# Mutations in a minibinder against a Sulfolobaceae HEPN domain-containing protein

The target is a HEPN domain-containing protein from Sulfolobaceae.

Target sequence: MSGNRVRLLKKRALRFLDEAKRDLNEGYYDIGAFHVEQALQLYVKAVIFELFGKEYEGHGIRELISYLSKLLKENAYEDLAKKINELIAEYRQQLIAIEDAYIDSRYESIEYESEDLKPLIEVTEIIVKFLEEVVKIVKLG

Starting binder sequence: GITPRVKALIRKARRVQLKEGLERALRILVEAYEEARDSDDREGMRVALRYYRRYARRYAGER

Backbone model:
């Protein structure tokens, strides 16, 4: 039952990411930025639930990723937790920009352009790919 | 609507925040506000100030 739900949540998250890539190619930069935020938020939530059966009440991307790092450390995956913390620090500004996109893409009069959206998609892809490896490592051991 | 120059400065601040951080972005937002004020662009002033307050709050929280 829970494995089925996790698969559904990840499928939806990856679909949002695919939509963002299409939006970039089609010139729909505002909605693309919204889709990036939704993709990353949902994917991190799915990973937290898959690995630890936990649900985090907040919606901040950095809060979600930090919560995952805490859970990994508490469960003896300190090296992975350290790598996640390094990832947050490295992409701090992009993660803030993704968090902003949830509101700004819908309500601000300052429109997004390709230069605004492309880096957000790239960082999201990097994080999703890294989290896929985290899941593999935790499940193997 | 917001004048094109003010809008460009706010976009620049957003991109600079992404690449270089909040301190540099805040300086650009001051420039955007001043440009809006000097152009009697009241909507531009409101938007620039809104971005400034958000980024300033974050910047203070980082320190």
């Amino acid at each position: 039952m829970s494995g089925n739900r996790v698969r559904l949540l990840k499928k939806r998250a990856l679909r949002f990411l695919d939509e963002a890539k299409r939006d970039l190619n089609e010139g729909y930069y505002d909605i693309g930025a919204f889709h990036v935020e939704q993709a990353l938020q949902l994917y991190v939530k799915a990973v937290i639930f898959e690995l630890f059966g936990k649900e985090y009440e907040g919606h901040g991307i950095r809060e979600l990723i930090s919560y995952l790092s805490k859970l990994l450390k508490e469960n003896a995956y300190e090296d992975l937790a350290k790598k996640i913390n390094e990832l947050i620090a490295e992409y701090r500004q992009q993660l803030i920009a993704i968090e902003d996109a949830y509101i700004d893409s819908r309500y601000e009069s300052i429109e997004y352009e390709s230069e605004d959206l492309k880096p957000l998609i790239e960082v999201t892809e990097i994080i999703v790919k890294f989290l896929e490896e985290v899941v593999k490592i935790v499940k193997l051991g | 609507g917001i004048t094109p120059r003010v809008k460009a400065l706010i976009r620049k601040a957003r991109r600079v925040q992404l690449k270089e951080g909040l301190e540099r972005a805040l300086r650009i937002l001051v420039e955007a506000y001043e440009e809006a004020r000097d152009s009697d662009d009241r909507e531009g002033m409101r938007v620039a100030l809104r971005y400034y307050r958000r980024y300033a709050r974050r910047y203070a929280g980082e320190r």

Every structure and binding outcome described here is predicted by computation, not measured.

## The binder's ends and helix 1

G1N is predicted to be neutral, and the starting sequence remains the working design. With either glycine or asparagine at the tip of its N-terminal loop, the binder cannot be placed reliably on the target.

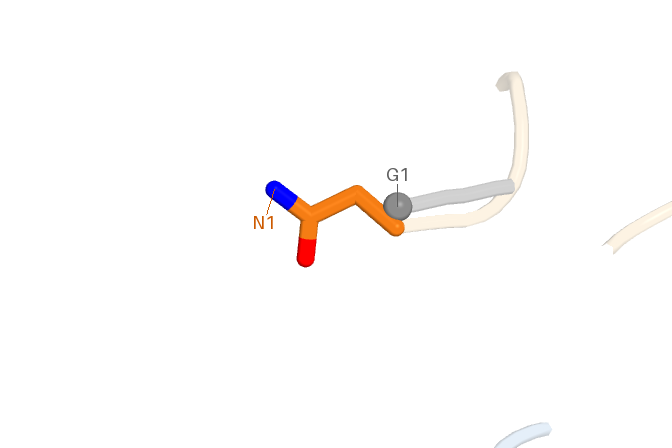
G1N, with the old residue in gray and the new in orange; target residues, blue in other close-ups, are too distant to be drawn. The close-ups each come from a single predicted structure, whose polar contacts are dashed; some don't hold up in repeat predictions, and the text doesn't count them.

With R58E, in helix 3, predicted affinity rises sharply, and this mutant becomes the working design. The binder now adopts a defined position, with Glu58 forming salt bridges to target Arg62 and Arg92. It also makes a backbone hydrogen bond with Arg92 and rests against target Ile96. These arginines probably repel the original Arg58 and favor a carboxylate, despite the like charge of nearby target Glu99.

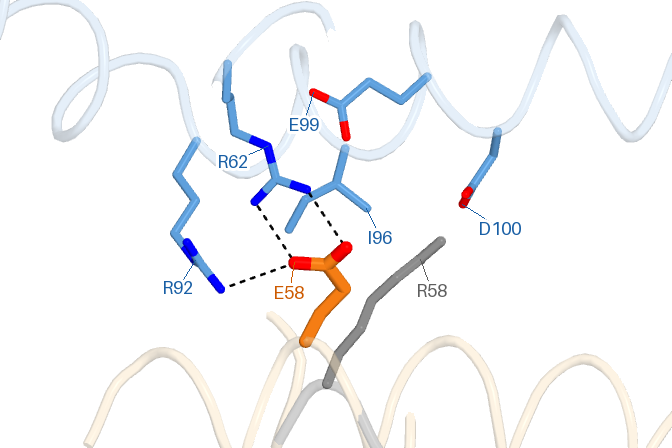
R58E beside target Arg62, Arg92, Ile96 and Glu99.

I2V, in the N-terminal loop, leaves predicted affinity about the same and is not kept. The smaller valine lies against target Ile110 just as isoleucine does, and binder Arg11 gains contact with target Glu113.

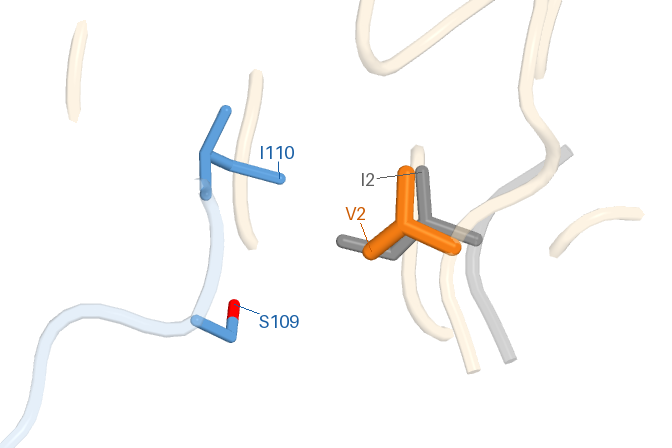
I2V near target Ser109 and Ile110.

The helix 1 mutation L18V is predicted to be beneficial and is carried forward. Leucine sits against target Gln94 and Ala97, whereas valine meets Pro119 and makes a backbone hydrogen bond with Gln93. Along the same helix, binder Lys7, Arg11 and Arg15 gain contacts with target Glu111, Glu113 and Asp116, respectively, while polar links to target Asp104 and Glu108 are lost. The shorter side chain may let helix 1 settle more favorably.

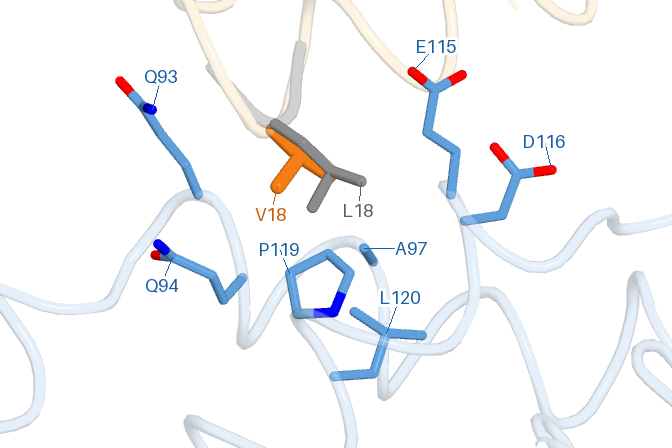
L18V among target Gln93, Gln94, Ala97 and Pro119.

## Helices 2 and 3

The L22V/R42P/R63Q mutant is predicted to bind more tightly and becomes the working design. Position 22, in helix 2, grazes target Arg92 and Ile96 as leucine and only Ile96 as valine. Position 42 in helix 3 and position 63 at the C-terminus have no lasting target contact before or after. Target Asp104 changes its salt-bridge partner from binder Arg54 to Arg50. These contacts do not clearly explain the gain, and no single mutation can be credited.

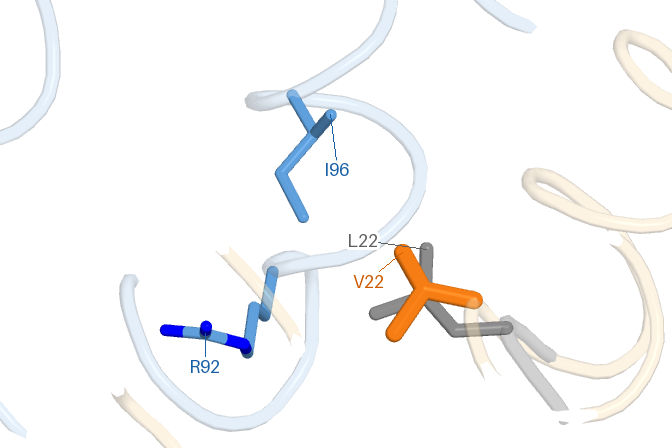
L22V near target Arg92 and Ile96.

Predicted affinity falls with E58Y, so Glu58 stays. Tyrosine preserves the backbone hydrogen bond with target Arg92 and the contact with Ile96, and adds a hydrogen bond to Asp100. It cannot, however, form the salt bridges to target Arg62 and Arg92. This suggests that the negative charge itself is useful here, beyond the removal of the original arginine.

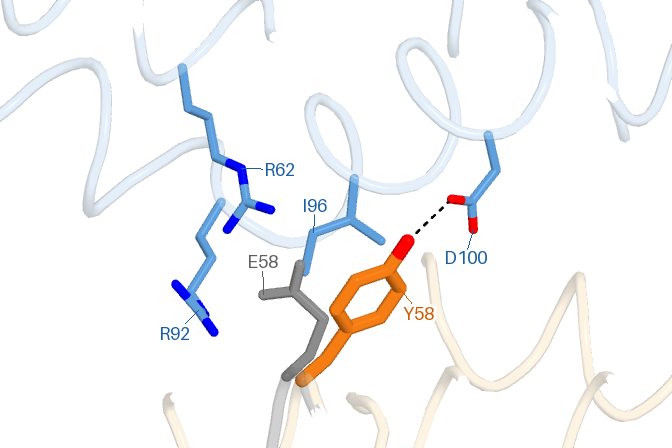
E58Y with target Arg62, Arg92, Ile96 and Asp100.

I28V/R53Q is predicted to be tolerated, without a gain, and is not adopted. Neither position, in helices 2 and 3 respectively, engages the target steadily in either form. Binder Arg54 trades a salt bridge with target Glu99 for one with Asp104 and moves away from target Arg62, apparently an even exchange.

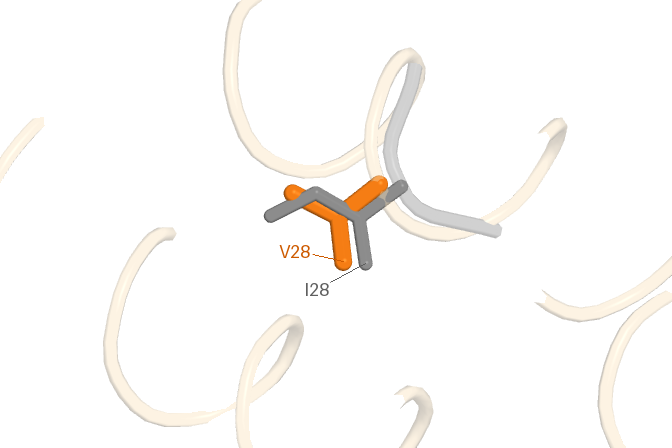
I28V, with no target residue close enough to be drawn.

R27K makes little difference to predicted affinity and is set aside. The mutation conserves the positive charge at a helix 2 position where neither side chain holds a contact with the target.

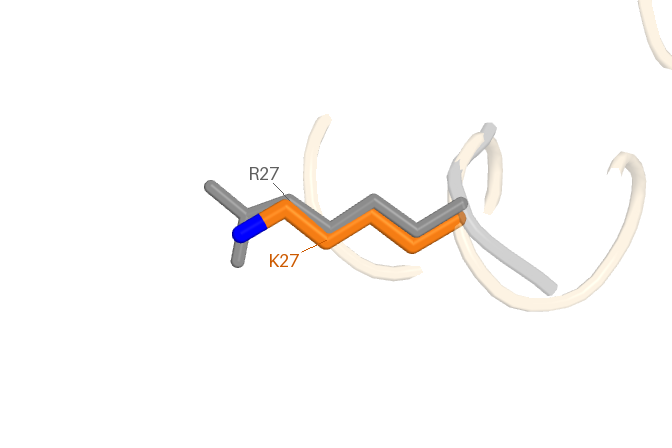
R27K, with no target residue within drawing range.

## The N-terminal loop and the interface rim

I2V, now made in the current working design, is again predicted to be neutral, and Ile2 stays. Isoleucine only brushes target Ser109 and Ile110 here, while valine sits more firmly on Ile110. Binder Arg46 also gains a salt bridge to target Glu108, so added contacts alone do not guarantee a predicted gain.

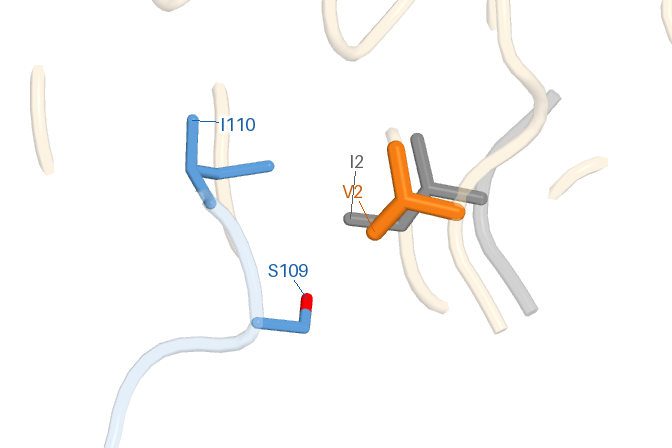
I2V alongside target Ser109 and Ile110.

Repeating G1N in this background leaves predicted affinity essentially unchanged, and Gly1 is retained. Although the binder now has a defined position, neither residue at its N-terminus makes a persistent target contact.

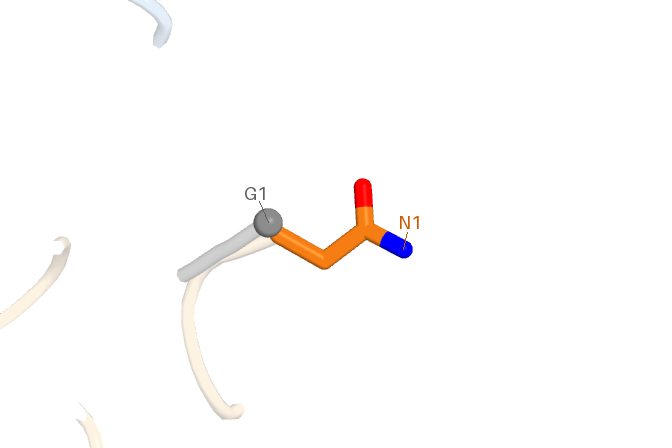
G1N, with no target residue near enough to show.

E20D, in helix 1, is predicted to be tolerated but brings no advantage and is dropped. Both acidic side chains only skim target Gln93, so their length probably matters little. Binder Arg50 stops leaning on target Glu108, at no evident cost.

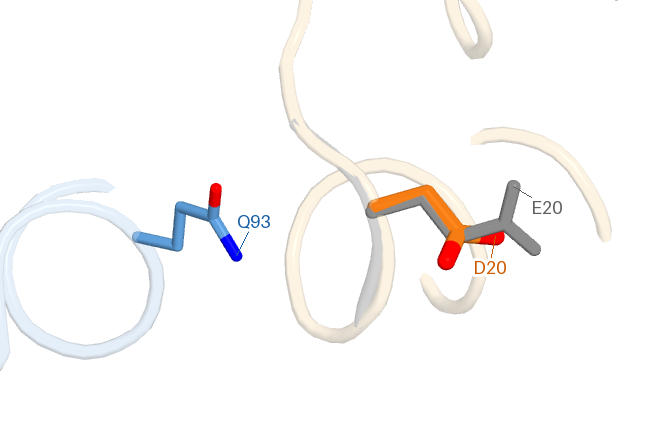
E20D next to target Gln93.

The R27K/G61E mutant is predicted to bind about as tightly as the working design, which stands. Position 27 still lacks a stable partner, and the new Glu61 in helix 3 makes only glancing contact with target Arg92. Unlike binder Glu58, it forms no salt bridge there, which may be why the extra charge adds little.

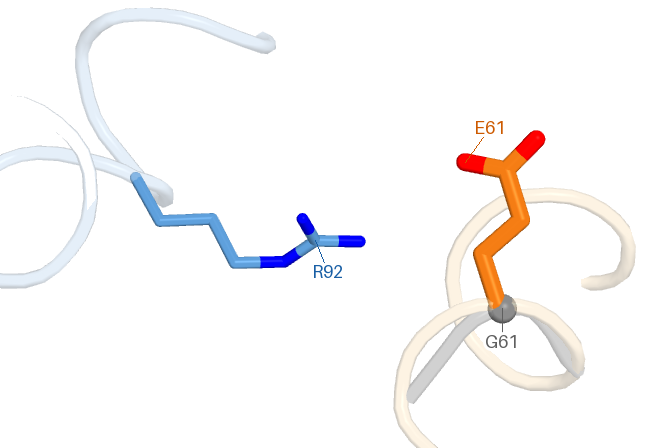
G61E near target Arg92.

## The target's acidic surface from Glu99 to Asp116

R54M, in helix 3, is predicted to be deleterious and is not kept. Methionine still lies against target Asp100 but gives up arginine's salt bridges to Glu99 and Asp100. Binder Arg14 also loses its bridge to target Asp116. Pairing with the acids around position 54 seems to outweigh any repulsion from target Arg62.

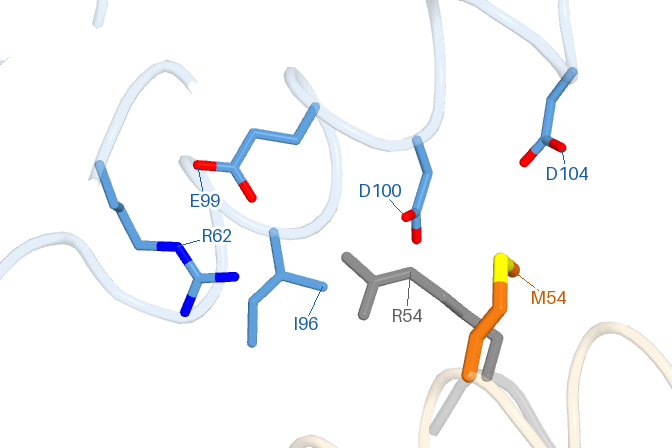
R54M with target Arg62, Glu99, Asp100 and Asp104.

For K7F/R11M/E58Q, predicted affinity falls steeply, and the mutant is discarded. No reliable binding arrangement remains. In the working design, Lys7 pairs with target Glu111, Arg11 with target Glu111 and Glu113, and Glu58 with target Arg62 and Arg92. Removing these charges probably loosens helices 1 and 3 at once, although each mutation's share is unknown.

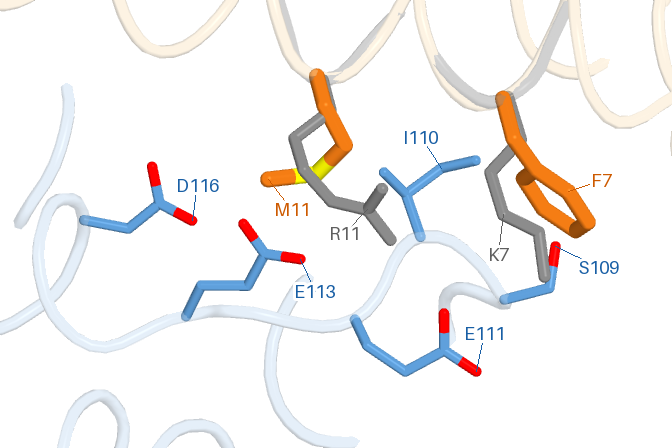
K7F and R11M, superimposed on the working design's bound position, near target Ile110, Glu111 and Glu113.

Y51L, in helix 3, is predicted to be neutral, and Tyr51 remains. Leucine cannot make tyrosine's hydrogen bond to target Asp104 and hardly reaches that residue. Elsewhere, binder Glu43 gains a hydrogen bond to target Ser109, and binder Arg14 loses links to target Glu111 and Asp116. The tyrosine bond appears dispensable, or is offset by such shifts.

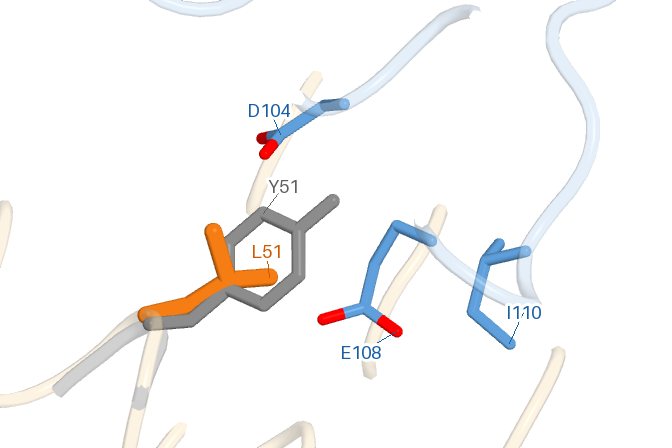
Y51L facing target Asp104, Glu108 and Ile110.

R11K/R50K is predicted to be advantageous and becomes the working design. In helix 1, Lys11 keeps the salt bridges to target Glu111 and Glu113, loses a hydrogen bond to the Glu111 backbone, and newly nestles against Ile110 and Glu111. In helix 3, Lys50 preserves the bridges to target Asp104 and Glu108. Binder Arg46 gains a salt bridge to Glu108, and binder Glu43 a hydrogen bond to target Ser109. Lysine may supply the same charge with a closer fit, but neither mutation is tested alone.

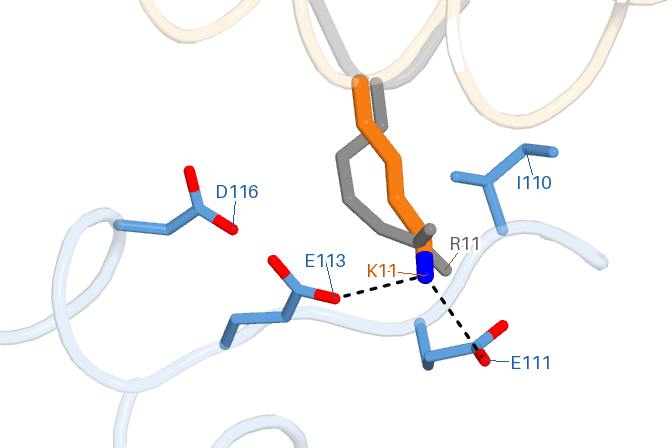
R11K beside target Ile110, Glu111 and Glu113.

The K11R/R46E mutant is predicted to bind more weakly and is not carried forward. Arg11 regains its hydrogen bond to the backbone of target Glu111 but loses lysine's close fit against Ile110 and Glu111. In helix 3, Glu46 forfeits the salt bridge to target Glu108 and finds no steady partner. Reversing a charge beside an acidic surface is a plausible cause, though the return to Arg11 may also contribute.

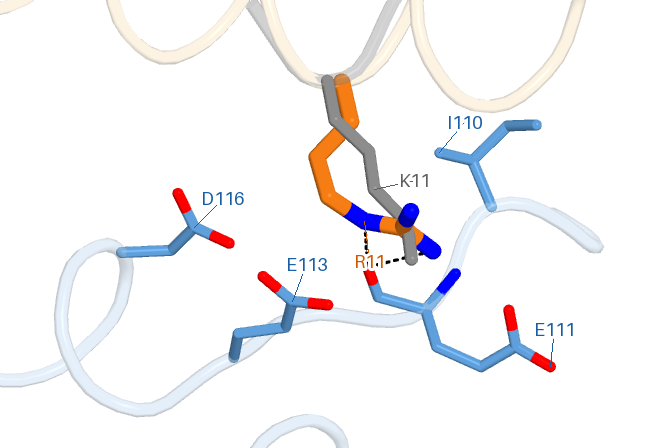
K11R beside target Ile110, Glu111 and Glu113.

## The whole interface

The best design carries R11K/L18V/L22V/R42P/R50K/R58E/R63Q. It is predicted to bind far more tightly than the starting binder, and its interface is modelled with confidence.

Final binder sequence: GITPRVKALIKKARRVQVKEGVERALRILVEAYEEARDSDDPEGMRVALKYYRRYAREYAGEQ

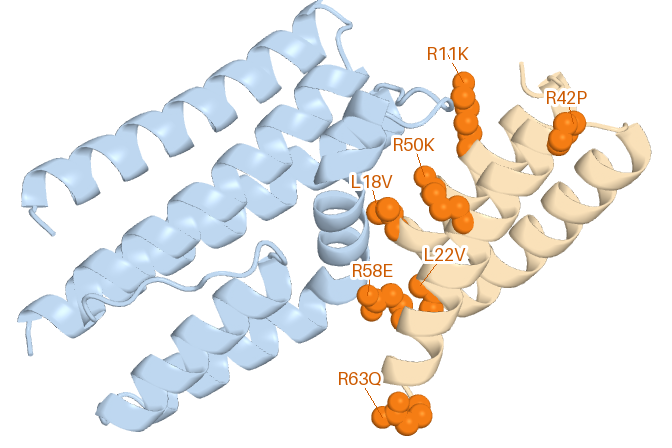
The final complex, with the target in pale blue, the binder in pale orange and side chains that differ from the start as orange spheres.

The predictions favor a binder whose helices 1 and 3 match the target's charges locally. The clearest preference is for glutamate at binder position 58, facing target Arg62 and Arg92; binder Glu62 also pairs with Arg92. Much of the remaining site is acidic and suits basic side chains. On helix 3, Arg54 meets target Glu99 and Asp100, Lys50 meets Asp104 and Glu108, and Arg46 meets Glu108. On helix 1, Lys7 and Lys11 engage the target's Glu111 and Glu113 patch, and Arg15 pairs with target Glu115. Among these basic residues, only Arg54 is tested in isolation.

Valine is favored over leucine at binder position 18, and binder Ile2 and Ile10 give target Ile110 nonpolar partners, with valine serving about equally well at position 2. The predictions argue against arginine or tyrosine at 58, methionine at 54, jointly removing the charges at 7, 11 and 58, and probably an acid at 46. Conservative mutations at the periphery, such as those at 20 and 27, offer little predicted benefit.